# Designing a minibinder for a bacterial nucleotidyltransferase domain

A tryptophan stands out at this site on a bacterial nucleotidyltransferase domain-containing protein. It sits in a helix beside an arginine, offering a broad aromatic face on a surface rich in charged side chains. Our starting design is a 94-residue minibinder.

Target sequence: MQAVAAVTDDQLEAITKAIRCASDPVGVVLFGSQVSGRVDRDSDIDLLIVEQEPFSRHRSRRKRIADIRRRLPKIGIPYDVLLYATEEVDRWRDARNHVIARALREGRVLYGEGA

Starting binder sequence: DLDEALTKISDKIYLDEKASKKMAKLGIDVDPYEDPQLIIKNAKTKKILLRLSLEEDEGGKITATLKYEDGTEKKMSVDEAVKEIKDFIKKLAQ

All structures and binding effects described here, however plausible, are computed predictions rather than measurements.

The binder's first helix lies against the target's tryptophan, Trp92, and its second helix meets target Arg96 and Asn97. Its strands and loops reach target Arg61, Arg62 and Arg102, along with an acidic patch around target Asp80. Every mutation is made in the binder, and each variant is compared with the parent sequence, the best design up to that point.

## D11Y + E17Q

D11Y + E17Q, compared with the parent sequence, is predicted to reduce affinity sharply, and no reliable pose emerges. Binder Asp11, in the first helix, forms a salt bridge with target Arg91 and rests against Trp92. Binder Glu17, in the second, pairs with target Arg96. Both replacements are neutral, so lost charge pairing is a plausible cause. The parent stays.

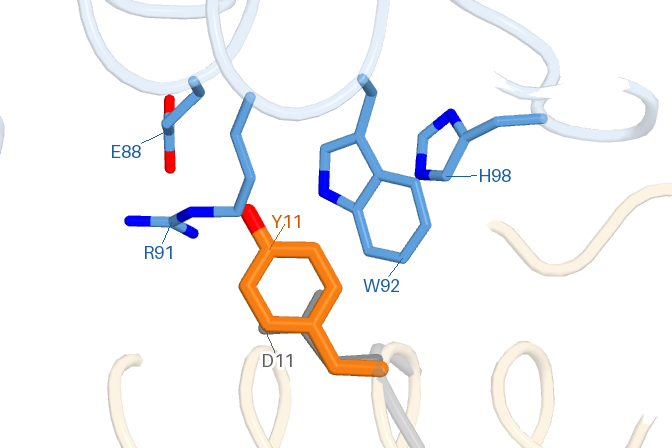
D11Y laid onto the parent pose near target Arg91 and Trp92, with the old side chain gray, the new one orange and target residues blue. In every panel, a dashed line is a polar contact in that particular model; some don't hold up in repeat predictions, and the text doesn't count them.

## D11W + K41Y

Predicted affinity following D11W + K41Y turns out far lower, with no dependable model of the complex. Binder Lys41, in the second strand, normally pairs with target Asp80. Aromatic rings offer packing surface, but cannot reproduce this salt bridge or the one from binder Asp11 to target Arg91. Neither mutation is kept.

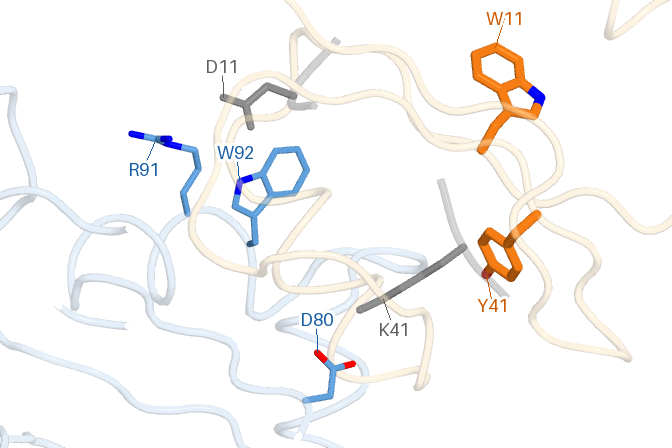
D11W + K41Y laid onto the parent pose near target Asp80, Arg91 and Trp92.

## D1N + D29E + D35A

In the D1N + D29E + D35A variant, the modelled interaction is greatly weakened and the pose is uncertain. Binder Asp1 lies against target Arg57, while loop residue Asp35 only grazes target Arg62. Binder Asp29, in the first strand, touches target Val99 and pairs with Arg102. Glutamate keeps that charge but may overreach, although either accompanying mutation could contribute. All are dropped.

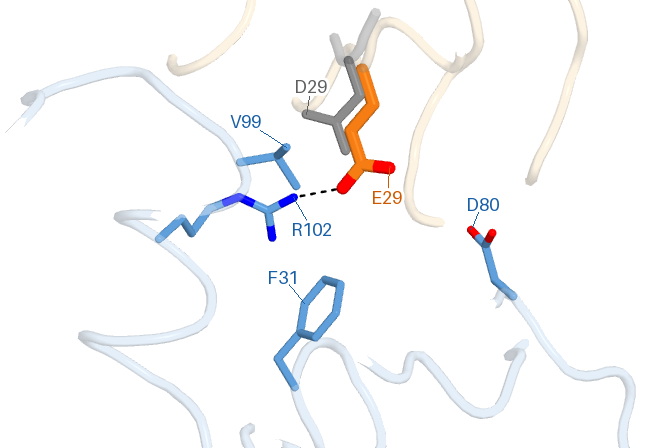
D29E near target Val99 and Arg102.

## K21T + D35I

Applied to the parent sequence, K21T + D35I is predicted to disfavor binding. Threonine removes a second-helix positive charge close to target Arg96, which ought to help, and binder Ile35 remains at the fringe of target Arg62. Elsewhere, binder Tyr33 loses target Arg61, and the backbone of binder Pro32 loses its hydrogen bond to Arg62. These losses may outweigh the new contacts of binder Asp3, Thr7 and Asp31. The parent stays.

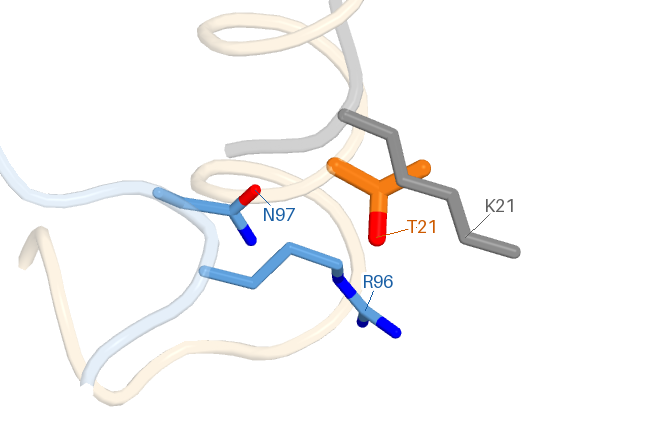
K21T near target Arg96 and Asn97.

## D11L + D29W

The D11L + D29W variant is set against the parent sequence, and its predicted binding is far inferior, with no trustworthy pose. Hydrophobic side chains might seem to suit target Trp92 and Val99, but they replace the acids that pair with target Arg91 and Arg102. Extra nonpolar surface apparently cannot compensate, and the variant is discarded.

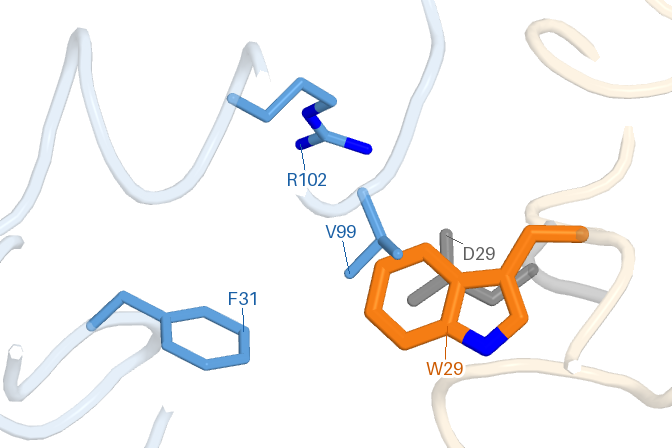
D29W near target Phe31, Val99 and Arg102.

## Q37D + K44D

Q37D + K44D is predicted to leave affinity about the same. Binder Asp37, in the second strand, gains a salt bridge with target Arg62, while charge reversal at binder loop position 44 removes the one with target Asp40. The backbones of binder Pro32 and Tyr33 also lose their hydrogen bonds to Arg62. Gains and losses seem to cancel, and the parent is retained.

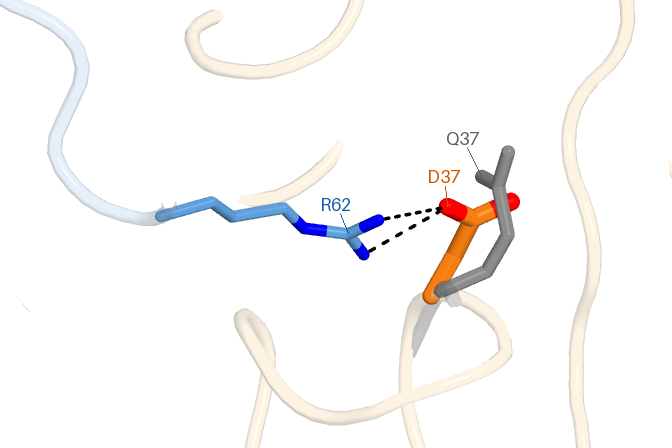
Q37D beside target Arg62.

## D11A + K44A

Computed affinity following D11A + K44A turns out much lower, and the binder cannot be placed reliably. The alanines remove the charges that meet target Arg91 and Asp40. Because the preceding variant tolerates losing binder Lys44, suspicion falls on position 11, where even a small neutral residue seems unsuitable. The parent stays.

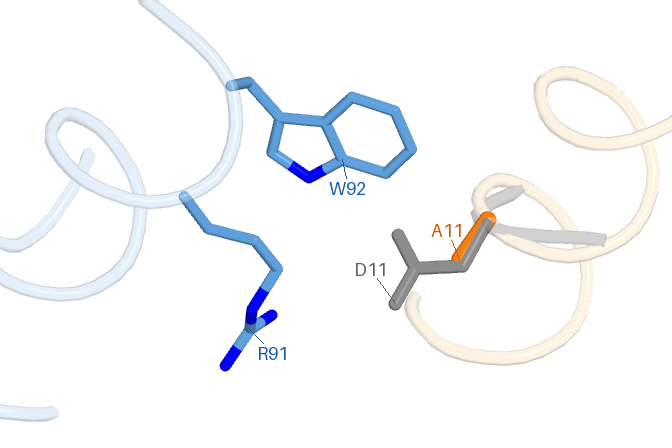
D11A laid onto the parent pose near target Arg91 and Trp92.

## Y14H + D29F

In the Y14H + D29F variant, the predicted interaction is severely weakened, leaving no credible pose. Binder Tyr14, in the first helix, nestles against target Trp92, Asn97 and His98, and the smaller histidine may fill this space poorly. Phenylalanine at binder position 29 also forfeits the pairing with target Arg102. Either could be responsible, and neither is kept.

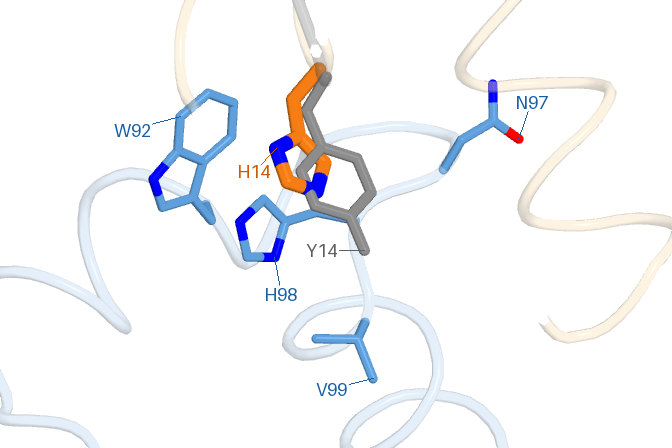
Y14H near target Trp92, Asn97 and His98.

## D1F + D31Y + P32M

Applied to the parent sequence, D1F + D31Y + P32M is predicted to favor binding. In the first strand, binder Asp31 sits close to the like charge of target Asp80. Tyrosine removes that repulsion, lies against target Leu82 and Val99, and hydrogen-bonds to Arg102. Binder Met32 trades proline's backbone hydrogen bond with target Arg62 for packing against Arg61 and Tyr84, while binder Phe1 touches target Ser56 and Arg57.

Nearby, binder Tyr33 turns from target Arg61 to Asp80, and binder Thr7 hydrogen-bonds to Arg61. Less repulsion and better packing probably both help, though the credit cannot be divided. This variant becomes the parent sequence.

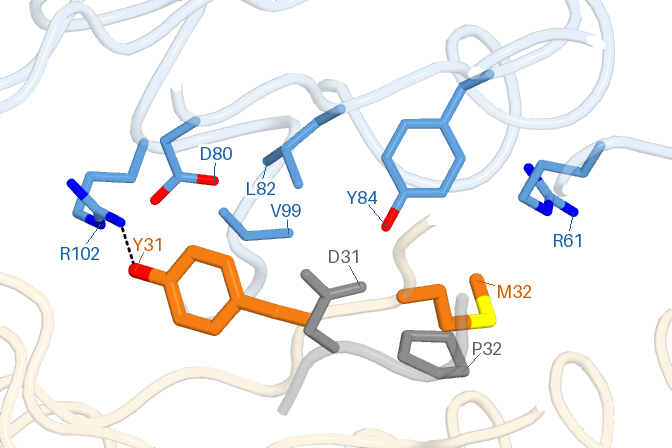
D31Y + P32M near target Arg61, Asp80, Leu82 and Tyr84.

## D3Y + Y14F

The D3Y + Y14F variant is set against the new parent, and its modelled binding is far inferior, without a dependable pose. Phenylalanine keeps the ring of binder Tyr14 but lacks the hydroxyl, the likely source of a hydrogen bond to the backbone of target Val99 in this parent. D3Y also replaces a first-helix acid at the edge of target Arg61 and Arg62 with a bulky ring, so the hydroxyl alone cannot be blamed. Both are dropped.

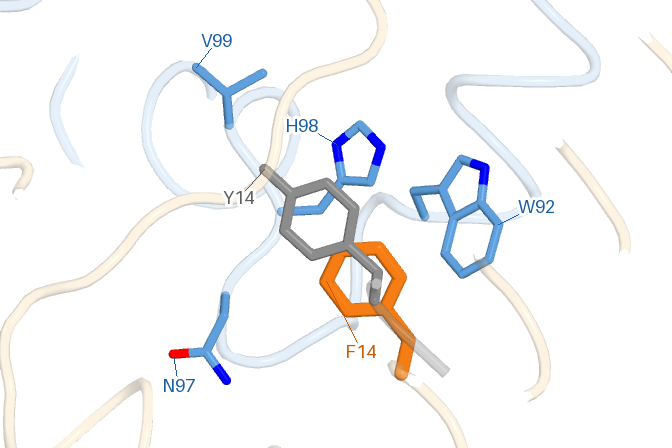
Y14F near target Trp92, His98 and Val99.

## F1S + A24E

F1S + A24E, compared with the parent sequence, is predicted to enhance affinity. Binder Glu24, in the second helix, keeps alanine's contact with target Asn97 and adds a salt bridge to Arg96, a likely source of the gain. Binder Ser1 merely brushes target Arg57, suggesting that a ring is unnecessary there. Binder Tyr14 loses its hydrogen bond to target Val99, so that bond also appears dispensable. Both mutations are carried forward.

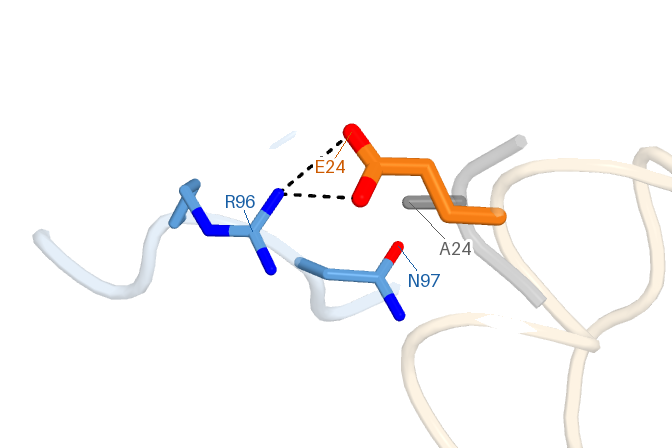
A24E beside target Arg96 and Asn97.

## M32P + E34D + K86M

Predicted affinity following M32P + E34D + K86M turns out far lower. Restoring proline at binder position 32 gives up most of methionine's packing against target Arg61 and Tyr84. In the adjoining loop, binder Asp34 leaves target Ala66 and pairs with Arg69, but approaches the like charge of Asp80. Binder position 86, in the third helix, has no lasting target contact either way. Lost packing and new repulsion could both contribute, and the parent stays.

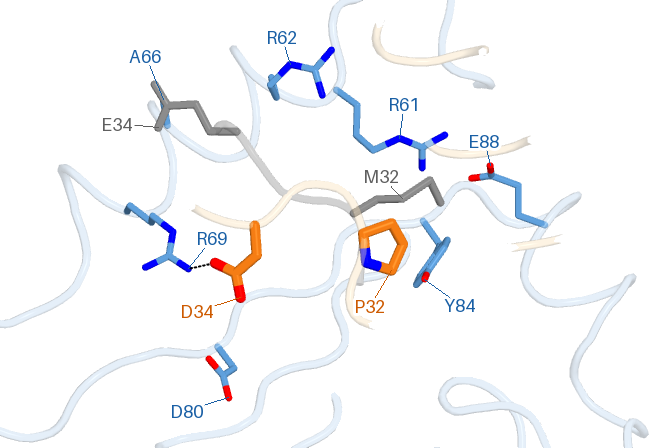
M32P + E34D near target Arg61, Arg69, Asp80 and Tyr84.

## L15E + Y33G

In the L15E + Y33G variant, the modelled interaction is strengthened. Binder Glu15 exchanges leucine's contact with target Trp92 for a salt bridge to Arg91, joining Asp11 on the same helix. Binder Gly33 gives up tyrosine's packing and hydrogen bond with target Asp80, while binder Lys41 gains a salt bridge to target Asp44. The added acid may be responsible, or a smaller, more flexible loop may let the strands settle. This variant becomes the parent sequence.

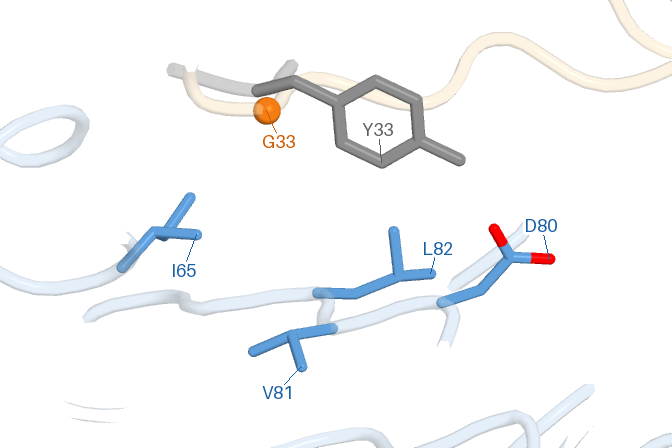
Y33G near target Ile65, Asp80 and Leu82.

## L2I + L6Y + T7S

Applied to the parent sequence, L2I + L6Y + T7S is expected to disfavor binding. In the first helix, neither binder Ile2 nor Tyr6 holds a contact with the target. Binder Ser7 keeps a hydroxyl but loses threonine's hydrogen bond to target Arg61, perhaps because threonine's methyl group helps orient it. Effects on the binder's own packing are also possible. None is kept.

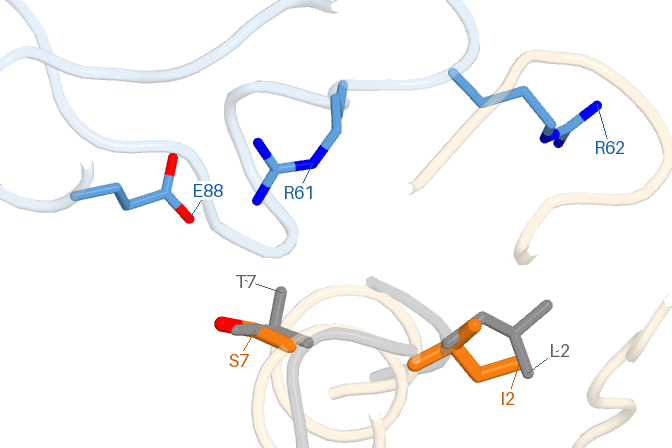
T7S + L2I near target Arg61, Arg62 and Glu88.

## L2N + D11I + M23L

The L2N + D11I + M23L variant is set against the parent sequence, and its predicted binding is inferior. Binder positions 2 and 23 have little target contact before or after. Binder Ile11 rests against target Arg91 and Trp92, but cannot make aspartate's salt bridge to the former or hydrogen bond to the latter. The pose shifts, and binder Glu15 and Thr7 lose target Arg91 and Arg61, respectively. Asp11 may therefore help position the whole helix. The parent stays.

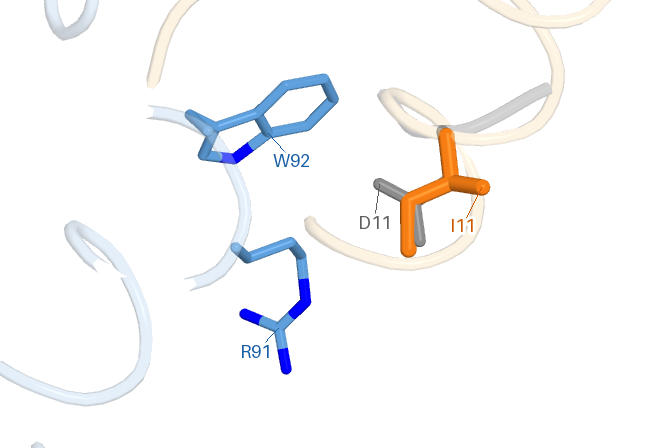
D11I near target Arg91 and Trp92, with the parent binder laid onto the new pose.

## E15D + Y31E

E15D + Y31E, compared with the parent sequence, is predicted to reduce affinity. Binder Asp15 still pairs with target Arg91. Binder Glu31 still touches target Leu82, but places a negative charge beside Asp80, where tyrosine had packed. Binder Lys41 also loses target Asp44. Renewed repulsion at position 31 is the likelier explanation, and neither mutation is kept.

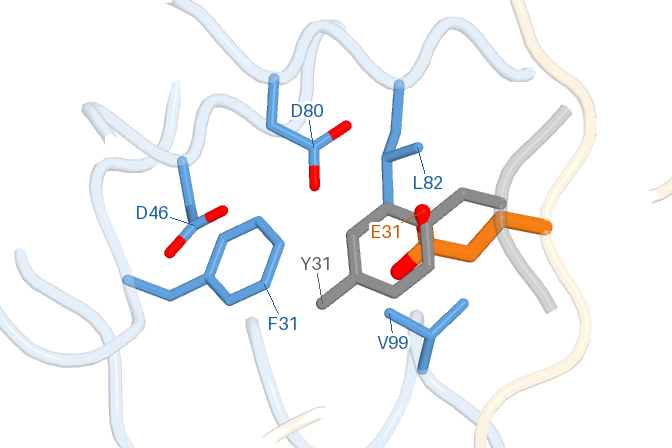
Y31E near target Asp46, Asp80 and Leu82.

## What the target wants from a binder

The best design carries D1S + L15E + A24E + D31Y + P32M + Y33G. It is predicted to bind far better than the starting design, and its interface is modelled with confidence.

Final binder sequence: SLDEALTKISDKIYEDEKASKKMEKLGIDVYMGEDPQLIIKNAKTKKILLRLSLEEDEGGKITATLKYEDGTEKKMSVDEAVKEIKDFIKKLAQ

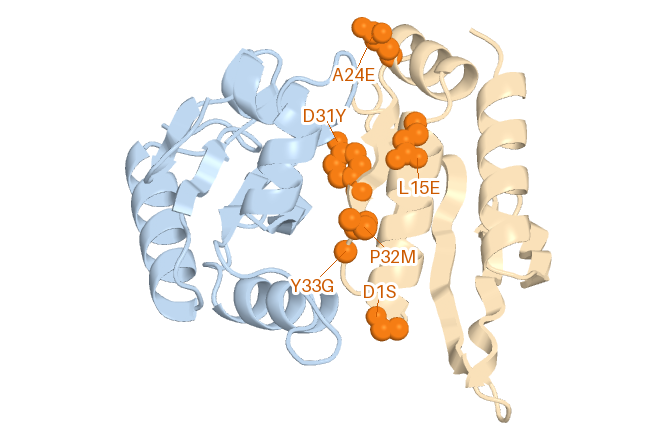
The whole final complex, with the target pale blue, the binder pale orange and side chains that differ from the start shown as orange spheres.

The predictions favor acids facing the target's arginines: binder Asp11 and Glu15 at Arg91, Glu24 at Arg96, Asp29 at Arg102 and Asp3 at Arg61, where Thr7 adds a hydrogen bond. They also favor packing from binder Tyr14 against target Trp92, Asn97 and His98, from Tyr31 against target Asp80 and Leu82, and from Met32 against target Arg61 and Tyr84. Binder Lys41 complements target Asp44 and Asp80, while glycine suffices at binder position 33.

They argue against neutral residues at binder position 11, larger ones at 29, replacing Tyr14, restoring proline at 32 and placing acids close to target Asp80. Because these mutations are all tested in combination, the individual preferences remain inferences. Overall, the predictions favor matching each local charge and adding packing where it costs no key salt bridge.